User: What surface does this antibody Fv cover on its target, a type II toxin-antitoxin system PemK/MazF family toxin from Actinomycetota?

Target: MNRGDVCWVELPSEKRRPAVVLTRTEAIPVMRKVTVAFLTGTVRDIPTEVRLGPDDGLPKECVASLDNLRAINRALLSEPIAGLSGPRMHEVCKALAIATGCD

Starting Fv: VH: EVQLVESGGGLVQPGGSLRLSCAASGFDIYDDYMHWVRQAPGKGLEWVAYIYPDSGTTSYADSVKGRFTISADTSKNTAYLQMNSLRAEDTAVYYCARLDVSLWDSGLLALDYWGQGTLVTVSS VL: DIQMTQSPSSLSASVGDRVTITCRASQSVYSLLAWYQQKPGKAPKLLIYSATSLQSGVPSRFSGSRSGTDFTLTISSLQPEDFATYYCQQARFGSKLTFGQGTKVEIK

The two are predicted to dock like this:
Amino acid sequence: MNRGDVCWVELPSEKRRPAVVLTRTEAIPVMRKVTVAFLTGTVRDIPTEVRLGPDDGLPKECVASLDNLRAINRALLSEPIAGLSGPRMHEVCKALAIATGCD
Amino acid sequence: EVQLVESGGGLVQPGGSLRLSCAASGFDIYDDYMHWVRQAPGKGLEWVAYIYPDSGTTSYADSVKGRFTISADTSKNTAYLQMNSLRAEDTAVYYCARLDVSLWDSGLLALDYWGQGTLVTVSS
Amino acid sequence: DIQMTQSPSSLSASVGDRVTITCRASQSVYSLLAWYQQKPGKAPKLLIYSATSLQSGVPSRFSGSRSGTDFTLTISSLQPEDFATYYCQQARFGSKLTFGQGTKVEIK
């Protein structure tokens, strides 16, 4: 499991949801929880969203929503279905800075 | 109930053309990837082409690129495979299959429904 | 293109045997690997999706596993209805899908 992986998150009493891993790769093996940003098909076209699609290895167009962060128990993350490139993760970081007021 | 029904197979001479149809029911082909997969007699499965009607994106196996064209008519909920310049090695049963790409519900990201197949025979 | 190397091409087994079939991808397909069963004269049937997830209605004696680019289908106790040909297939989104060559499971 690496930073930038897209995995399913299986939460109790919720439908599974795709999310991108934000936690730095080196920390993942020693942490119980991993920080993720959820993906959504509902596009609001705001600066805290990053548009993703087939060029990112995803089956259709969607967005990573940096306003929708959660720390998730590592055991609830699936094997990855895709991985975002370095340039795409840079865009995610820019959206995260906006979402957290760190820009 | 999801169903896929292929039609349009038959006997054709080398260099000829055929158009296969895949009529879908129980889902909207606009929302999923539609695939053609073929199987020559006694051989394994070979992927041929897909279309994602939402974006119009298509992809082809190298063995058919330039000769085959996949298309979709979402108003008829039907995918098509236009096969031109047919060769003996194109002889196969042609299956239509759906790749379920729903990310938020029950999407399998796999070919979960297949048609019965339609036979194409290319012989002089 | 991503090549799928499936082995063995055929095997003979008795009812009750544990059967293992492998596929190796030439590059990463993440977890986007499916296993299909095909009986003579029939369309393929999905068994396993996302490398390890069992399709609805498929018996629990079927299981899938992944280690990097190596994938395994296991039938824990072979039944008479399991004599068929099995295919792996990768579906990494981008341009092309590929199948393994198939494994024919025959009665010993």
């Amino acid at each position: 499991m690496n930073r930038g992986d897209v995995c399913w998150v299986e939460l109790p009493s919720e439908k599974r949801r795709p999310a991108v891993v934000l936690t730095r790769t080196e920390a993942i093996p020693v942490m119980r929880k991993v920080t993720v940003a959820f993906l959504t098909g509902t596009v609001r076209d705001i600066p805290t969203e990053v548009r993703l699609g087939p060029d990112d290895g995803l089956p259709k167009e969607c967005v990573a929503s940096l306003d929708n962060l959660r720390a998730i128990n590592r055991a609830l993350l699936s094997e990855p279905i895709a991985g975002l490139s370095g340039p795409r993760m840079h865009e995610v970081c820019k959206a995260l800075a906006i979402a957290t007021g760190c820009d | 109930e999801v169903q896929l029904v292929e039609s349009g197979g038959g006997l054709v001479q080398p260099g000829g053309s055929l158009r296969l149809s895949c009529a879908a029911s129980g889902f909207d082909i606009y929302d999923d990837y539609m695939h053609w997969v073929r199987q020559a007699p006694g051989k394994g499965l070979e992927w041929v082409a897909y279309i994602y009607p939402d974006s119009g994106t298509t992809s082809y196996a190298d063995s058919v690129k330039g000769r085959f064209t996949i298309s979709a008519d979402t108003s008829k909920n039907t995918a098509y495979l236009q096969m031109n310049s047919l060769r003996a090695e194109d002889t196969a049963v042609y299956y239509c299959a759906r790749l379920d790409v729903s990310l938020w519900d029950s999407g399998l990201l796999a070919l979960d429904y297949w048609g019965q197949g339609t036979l194409v025979t290319v012989s002089s | 293109d991503i090549q799928m190397t499936q082995s063995p091409s055929s095997l003979s087994a008795s009812v009750g045997d544990r059967v293992t079939i492998t596929c190796r991808a030439s590059q990463s397909v993440y977890s986007l690997l499916a296993w299909y069963q095909q009986k003579p004269g029939k369309a393929p049937k999905l068994l396993i999706y996302s490398a390890t997830s069992l399709q609805s209605g498929v018996p629990s004696r079927f299981s899938g596993s992944r280690s990097g680019t190596d994938f395994t289908l296991t039938i824990s106790s072979l039944q008479p209805e399991d004599f068929a040909t099995y295919y792996c297939q990768q579906a990494r989104f981008g341009s092309k899908l590929t199948f393994g060559q198939g494994t024919k499971v025959e009665i010993k």

Expert: It covers strand residues around W8 and P18, the K15–R16 and G57–K60 loops, and the E79–G83 stretch. Numbering is sequential along each chain; antibody residues carry VH or VL, and the rest are the target's. All structures, and all verdicts on binding, are computed rather than measured.

User: What does VH L109Q do? This CDR-H3 leucine touches W8, P59 and I81.

Expert: The mutant is a far poorer predicted binder, with no reliable placement. A polar amide probably suits this hydrophobic patch badly.

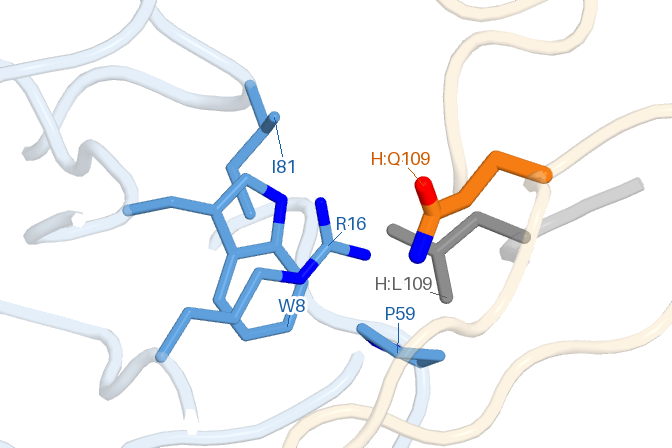
VH L109Q near W8, R16, P59 and I81, with the old side chain gray, the new orange and target residues blue. These views use one predicted model apiece and draw its polar contacts as dashes; only those that persist from model to model count as bonds in the text.

User: And VL T52S, at a CDR-L2 position without steady contact?

Expert: The prediction is essentially unchanged. Serine also stays clear of the target.

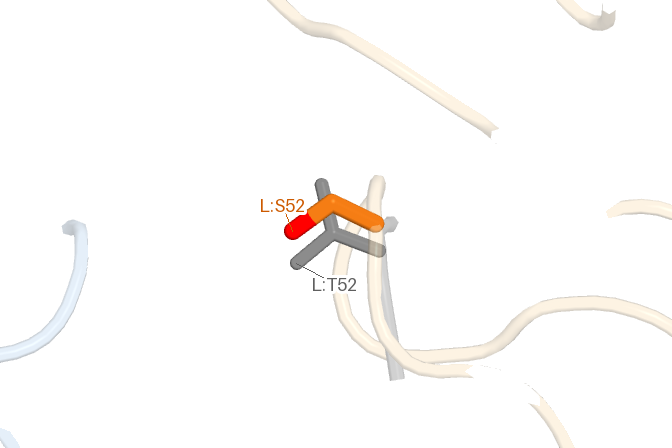
VL T52S, with no target residue close enough to draw.

User: Next is VL S31Y + F93Y. VL S31 touches E79 and hydrogen-bonds to P80's backbone; VL F93 lies against G57, L58 and P59.

Expert: The pair falls far behind in the prediction, without a dependable pose. Crowding at VL 31 or a buried hydroxyl at VL 93 could be responsible.

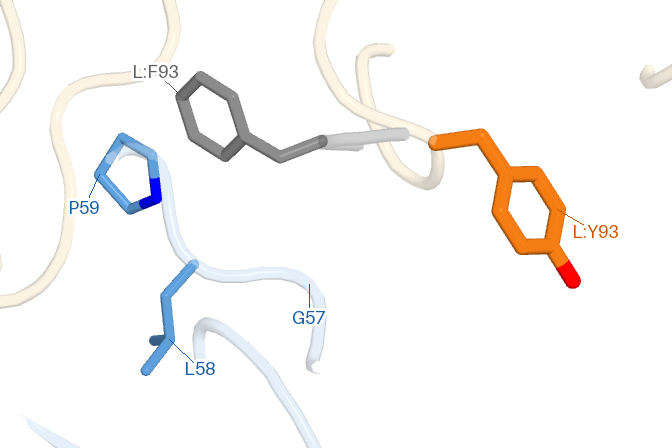
VL F93Y laid onto the parent's pose, near G57, L58 and P59.

User: What about VL Y30F? The CDR-L1 tyrosine covers P80 through G83.

Expert: It performs about equally in silico. Phenylalanine covers the same stretch, suggesting the ring does the work.

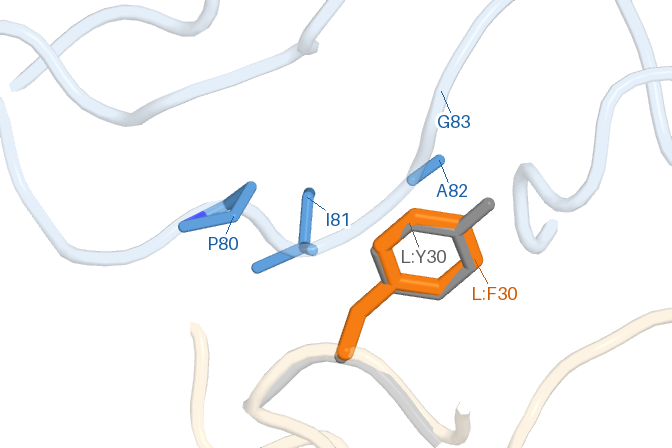
VL Y30F beside P80, I81, A82 and G83.

User: VH T57R + L103E? VH T57, in CDR-H2, has no steady contact; VH L103 touches W8 and P59.

Expert: The modelled interface improves, and this becomes the parent. VH R57 meets P54 and forms a salt bridge with D55, while VH E103 only grazes K60. VH V101 and VH S102 gain backbone hydrogen bonds to K60, though VH W104 loses G41 and VH L109 loses I81. The salt bridge plausibly helps, but neither mutation is isolated.

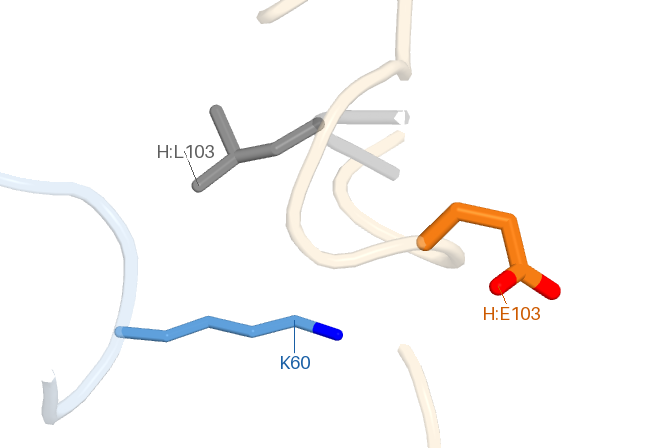
VH L103E near K60, with the old binder laid onto the new pose.

User: Then VH R57F + VL S31R, changing the residues that meet P54 and D55, and E79 and P80?

Expert: This is computed to be strongly unfavorable, and no trustworthy pose emerges. Phenylalanine cannot form the salt bridge, and arginine may crowd P80.

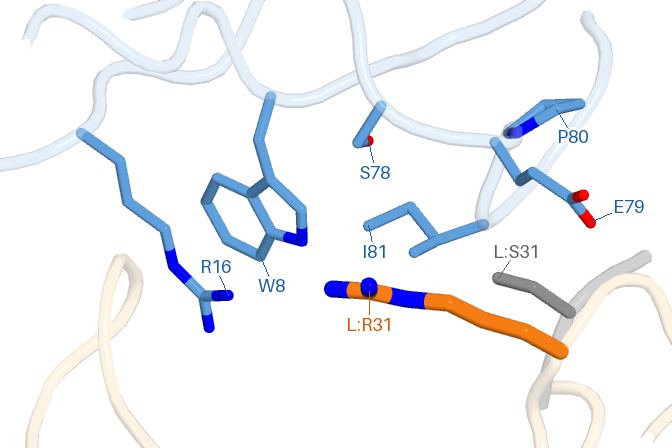
VL S31R near W8, R16 and S78 through I81.

User: VH D105H? In the parent, the aspartate touches K15 and R16, and its backbone hydrogen-bonds to R16.

Expert: It comes out ahead in the prediction and is carried forward. Histidine keeps the K15 contact and the backbone bond. Negative charge seems dispensable beside this basic loop, though the contacts don't explain the gain.

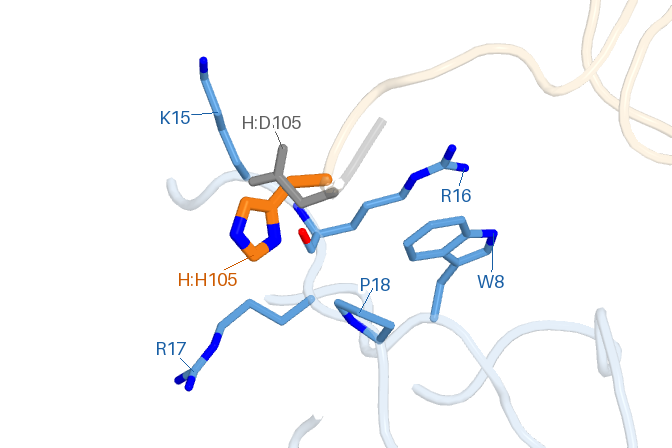
VH D105H near W8 and K15 through P18.

User: How about VH L109F + VL L32D? These leucines touch P59 and I81, respectively.

Expert: The modelled interface deteriorates sharply, leaving the placement uncertain. A carboxylate against hydrophobic I81 is probably costly, and the ring may also fit badly.

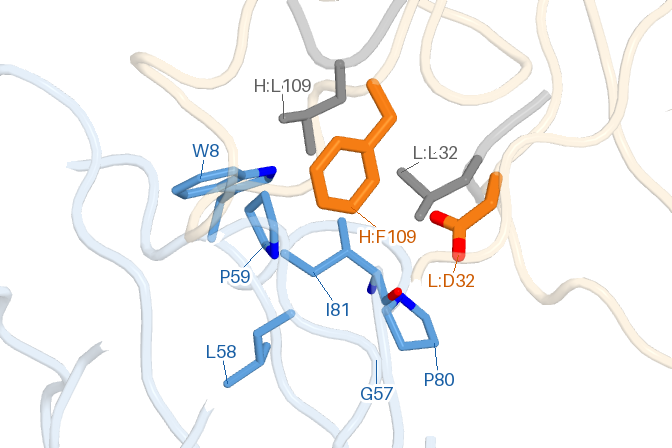
VH L109F + VL L32D laid onto the parent's pose, near W8, P59 and I81.

User: VH D32N + VL S95Q, in CDR-H1 and CDR-L3? Neither position has steady contact.

Expert: The mutant is a better predicted binder and becomes the parent. Neither new residue steadily touches the target, so contacts offer no explanation.

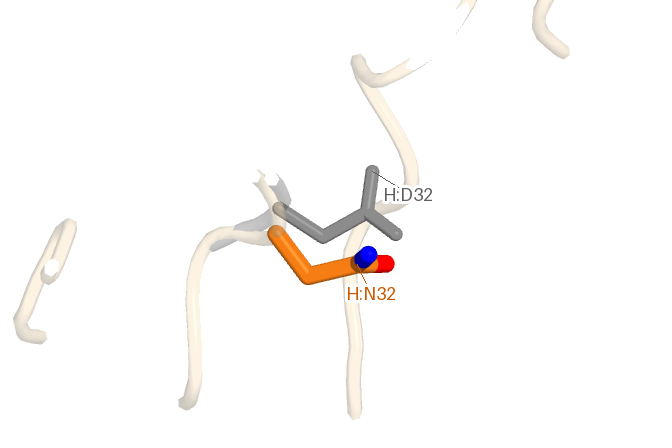
VH D32N, with no target residue close enough to draw.

User: VH L109Y + VL Y30F? The leucine touches P59; the tyrosine covers P80 through G83 and now hydrogen-bonds to G83's backbone.

Expert: It underperforms in silico. VH Y109 touches W8 and P59, while VL F30 keeps its coverage but loses the hydrogen bond. VL Y30F was neutral earlier, which points toward VH Y109, but that earlier parent lacked this bond.

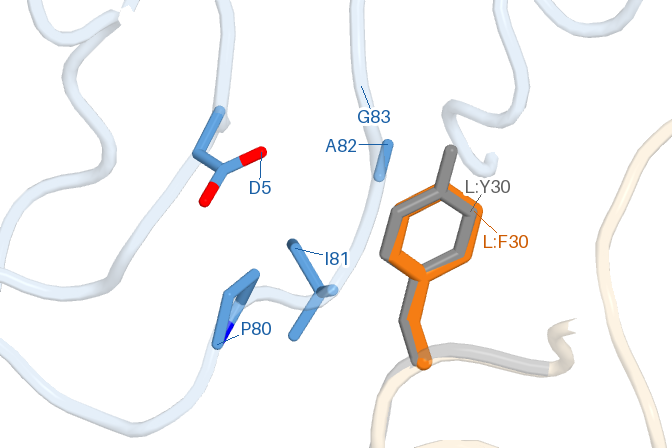
VL Y30F near D5 and P80 through G83.

User: Now VH Y52F + VL S31I + VL T52S + VL L97P. VH Y52 touches K60, VL S31 meets E79 and P80, and the others lack steady contact.

Expert: The combination is computed to be favorable, and all four carry forward. VH F52 still touches K60, while VL S52 and VL P97 stay clear. VL I31 trades serine's side-chain hydrogen bond for contact with I81, keeping E79 and the backbone bond to P80. That hydrophobic contact may help, but credit can't be assigned.

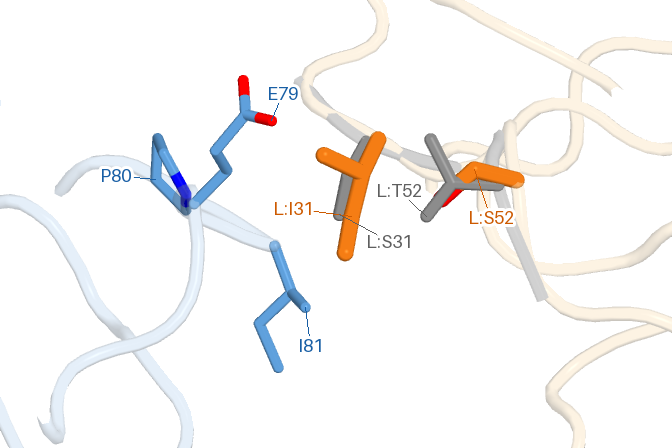
VL S31I + T52S near E79, P80 and I81.

User: VH S106F + L109W, both in CDR-H3? The serine brushes R16, and the leucine touches P59.

Expert: This is a poorer predicted binder. Both rings reach W8 and P59, VH F106 also P18 and VH W109 also I81. VH W104 gains T40, but VL L32 loses I81, so the added bulk may displace existing packing.

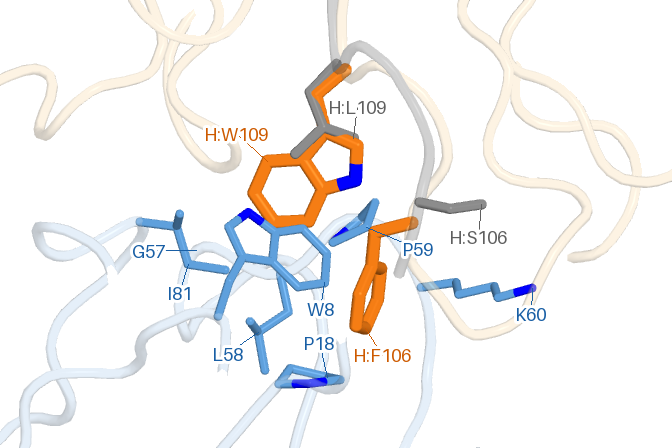
VH L109W + S106F near W8, P18, P59 and I81.

User: VH R57K + VL Y30R? The arginine meets P54 and D55; the tyrosine covers P80 through G83.

Expert: The mutant badly underperforms in silico. Lysine makes no steady contact despite its charge, and VL R30 touches only I81 and A82. VH H105 gains W8, but VH G107 and VL I31 lose their backbone bonds, and VL L32 loses I81. Arginine's reach and tyrosine's flat ring may both matter.

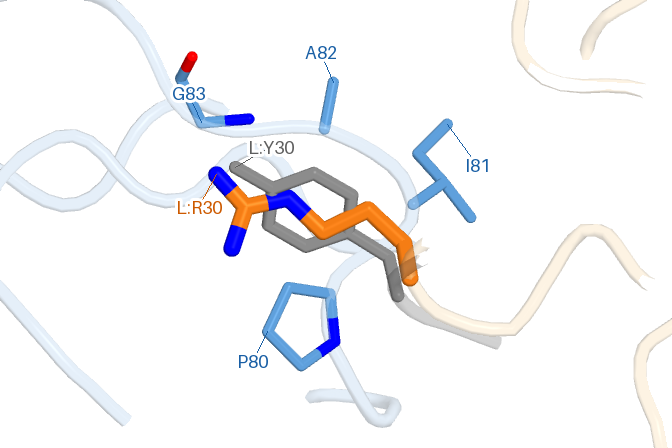
VL Y30R beside P80 through G83.

User: VH F52L, where the ring rests against K60?

Expert: It comes out level in the prediction, so the parent stays. Leucine just skims P59 and K60, while VH V101 gains K60 contact, perhaps compensating.

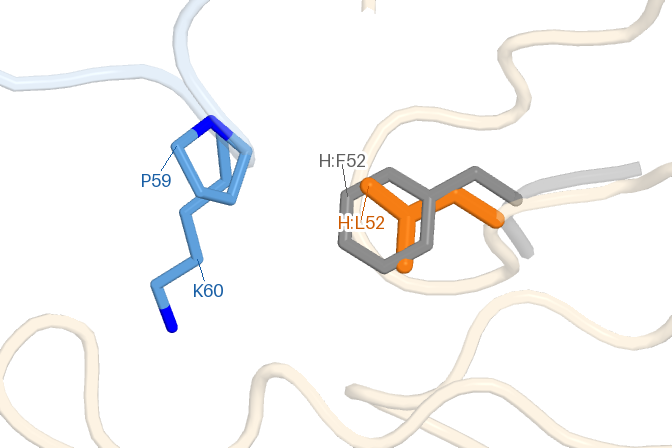
VH F52L near P59 and K60.

User: And VH F52I + G107D? The phenylalanine touches K60, and the glycine's backbone hydrogen-bonds to R16.

Expert: The modelled interface deteriorates. Isoleucine has no steady contact. Aspartate touches W8 and forms a salt bridge with R16, but both VH 105 and VH 107 lose their backbone bonds to R16, and VH W104 exchanges P59 for T40. A side chain at VH 107 may disturb the loop.

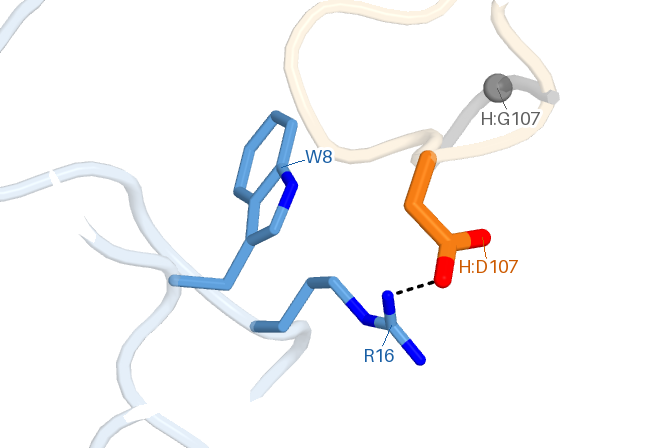
VH G107D near W8 and R16.

User: VH R57T + VL I31S restores two starting residues. The arginine meets P54 and D55; the isoleucine meets E79, P80 and I81.

Expert: The reversion comes out behind in the prediction. Threonine loses the arginine's contacts, serine regains its hydrogen bond but loses I81, and VH H105 loses K15. At least one of the replaced residues apparently contributes.

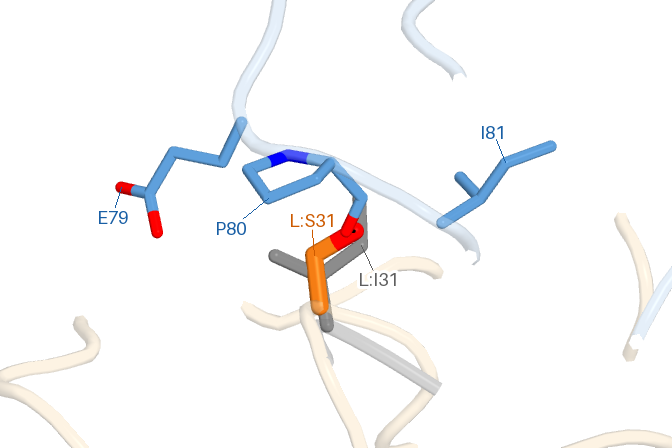
VL I31S beside E79, P80 and I81.

User: VH L109M, replacing the leucine against P59?

Expert: It is computed to be unfavorable. Methionine touches W8 as well as P59, so leucine's compact, branched shape may matter more than extra contact.

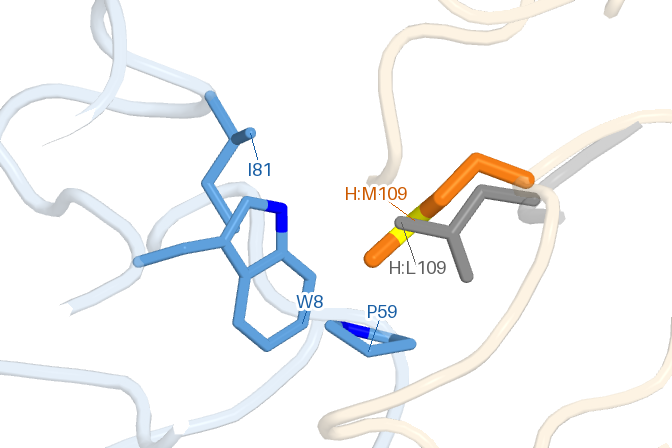
VH L109M near W8, P59 and I81.

User: Which design is best overall?

Expert: The current parent, a far better predicted binder than the start, with a confidently modelled interface. It carries VH D32N + Y52F + T57R + L103E + D105H and VL S31I + T52S + S95Q + L97P.

Final Fv: VH: EVQLVESGGGLVQPGGSLRLSCAASGFDIYDNYMHWVRQAPGKGLEWVAYIFPDSGRTSYADSVKGRFTISADTSKNTAYLQMNSLRAEDTAVYYCARLDVSEWHSGLLALDYWGQGTLVTVSS VL: DIQMTQSPSSLSASVGDRVTITCRASQSVYILLAWYQQKPGKAPKLLIYSASSLQSGVPSRFSGSRSGTDFTLTISSLQPEDFATYYCQQARFGQKPTFGQGTKVEIK

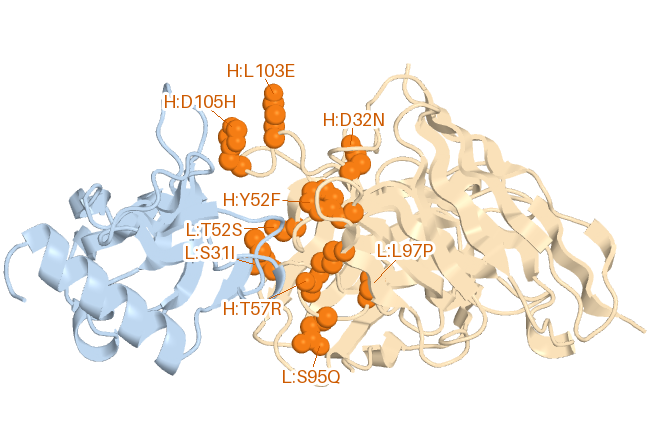
The final complex, with the target pale blue, the binder pale orange and changed side chains as orange spheres.

User: What does this target want from a binder?

Expert: The predictions favor hydrophobic cover around W8 and P59, supplied by VH L109, VL F93 and VH W104; the tryptophan, never varied, also reaches P18, L39, K60 and C62. Along P80–G83 they favor an aromatic ring at VL 30 and aliphatic side chains at VL 31 and VL 32. At the edges, the best design pairs VH R57 with D55 and VL R66 with E79, and holds R16 through the backbones of VH H105 and VH G107. VH 52 accepts phenylalanine or leucine beside K60.

They disfavor every tested replacement of VH L109. With less certainty, since these mutations came in pairs, they also disfavor charged or bulky residues at VL 30–32 in place of the parent's, losing VH R57, and adding a side chain at VH 107.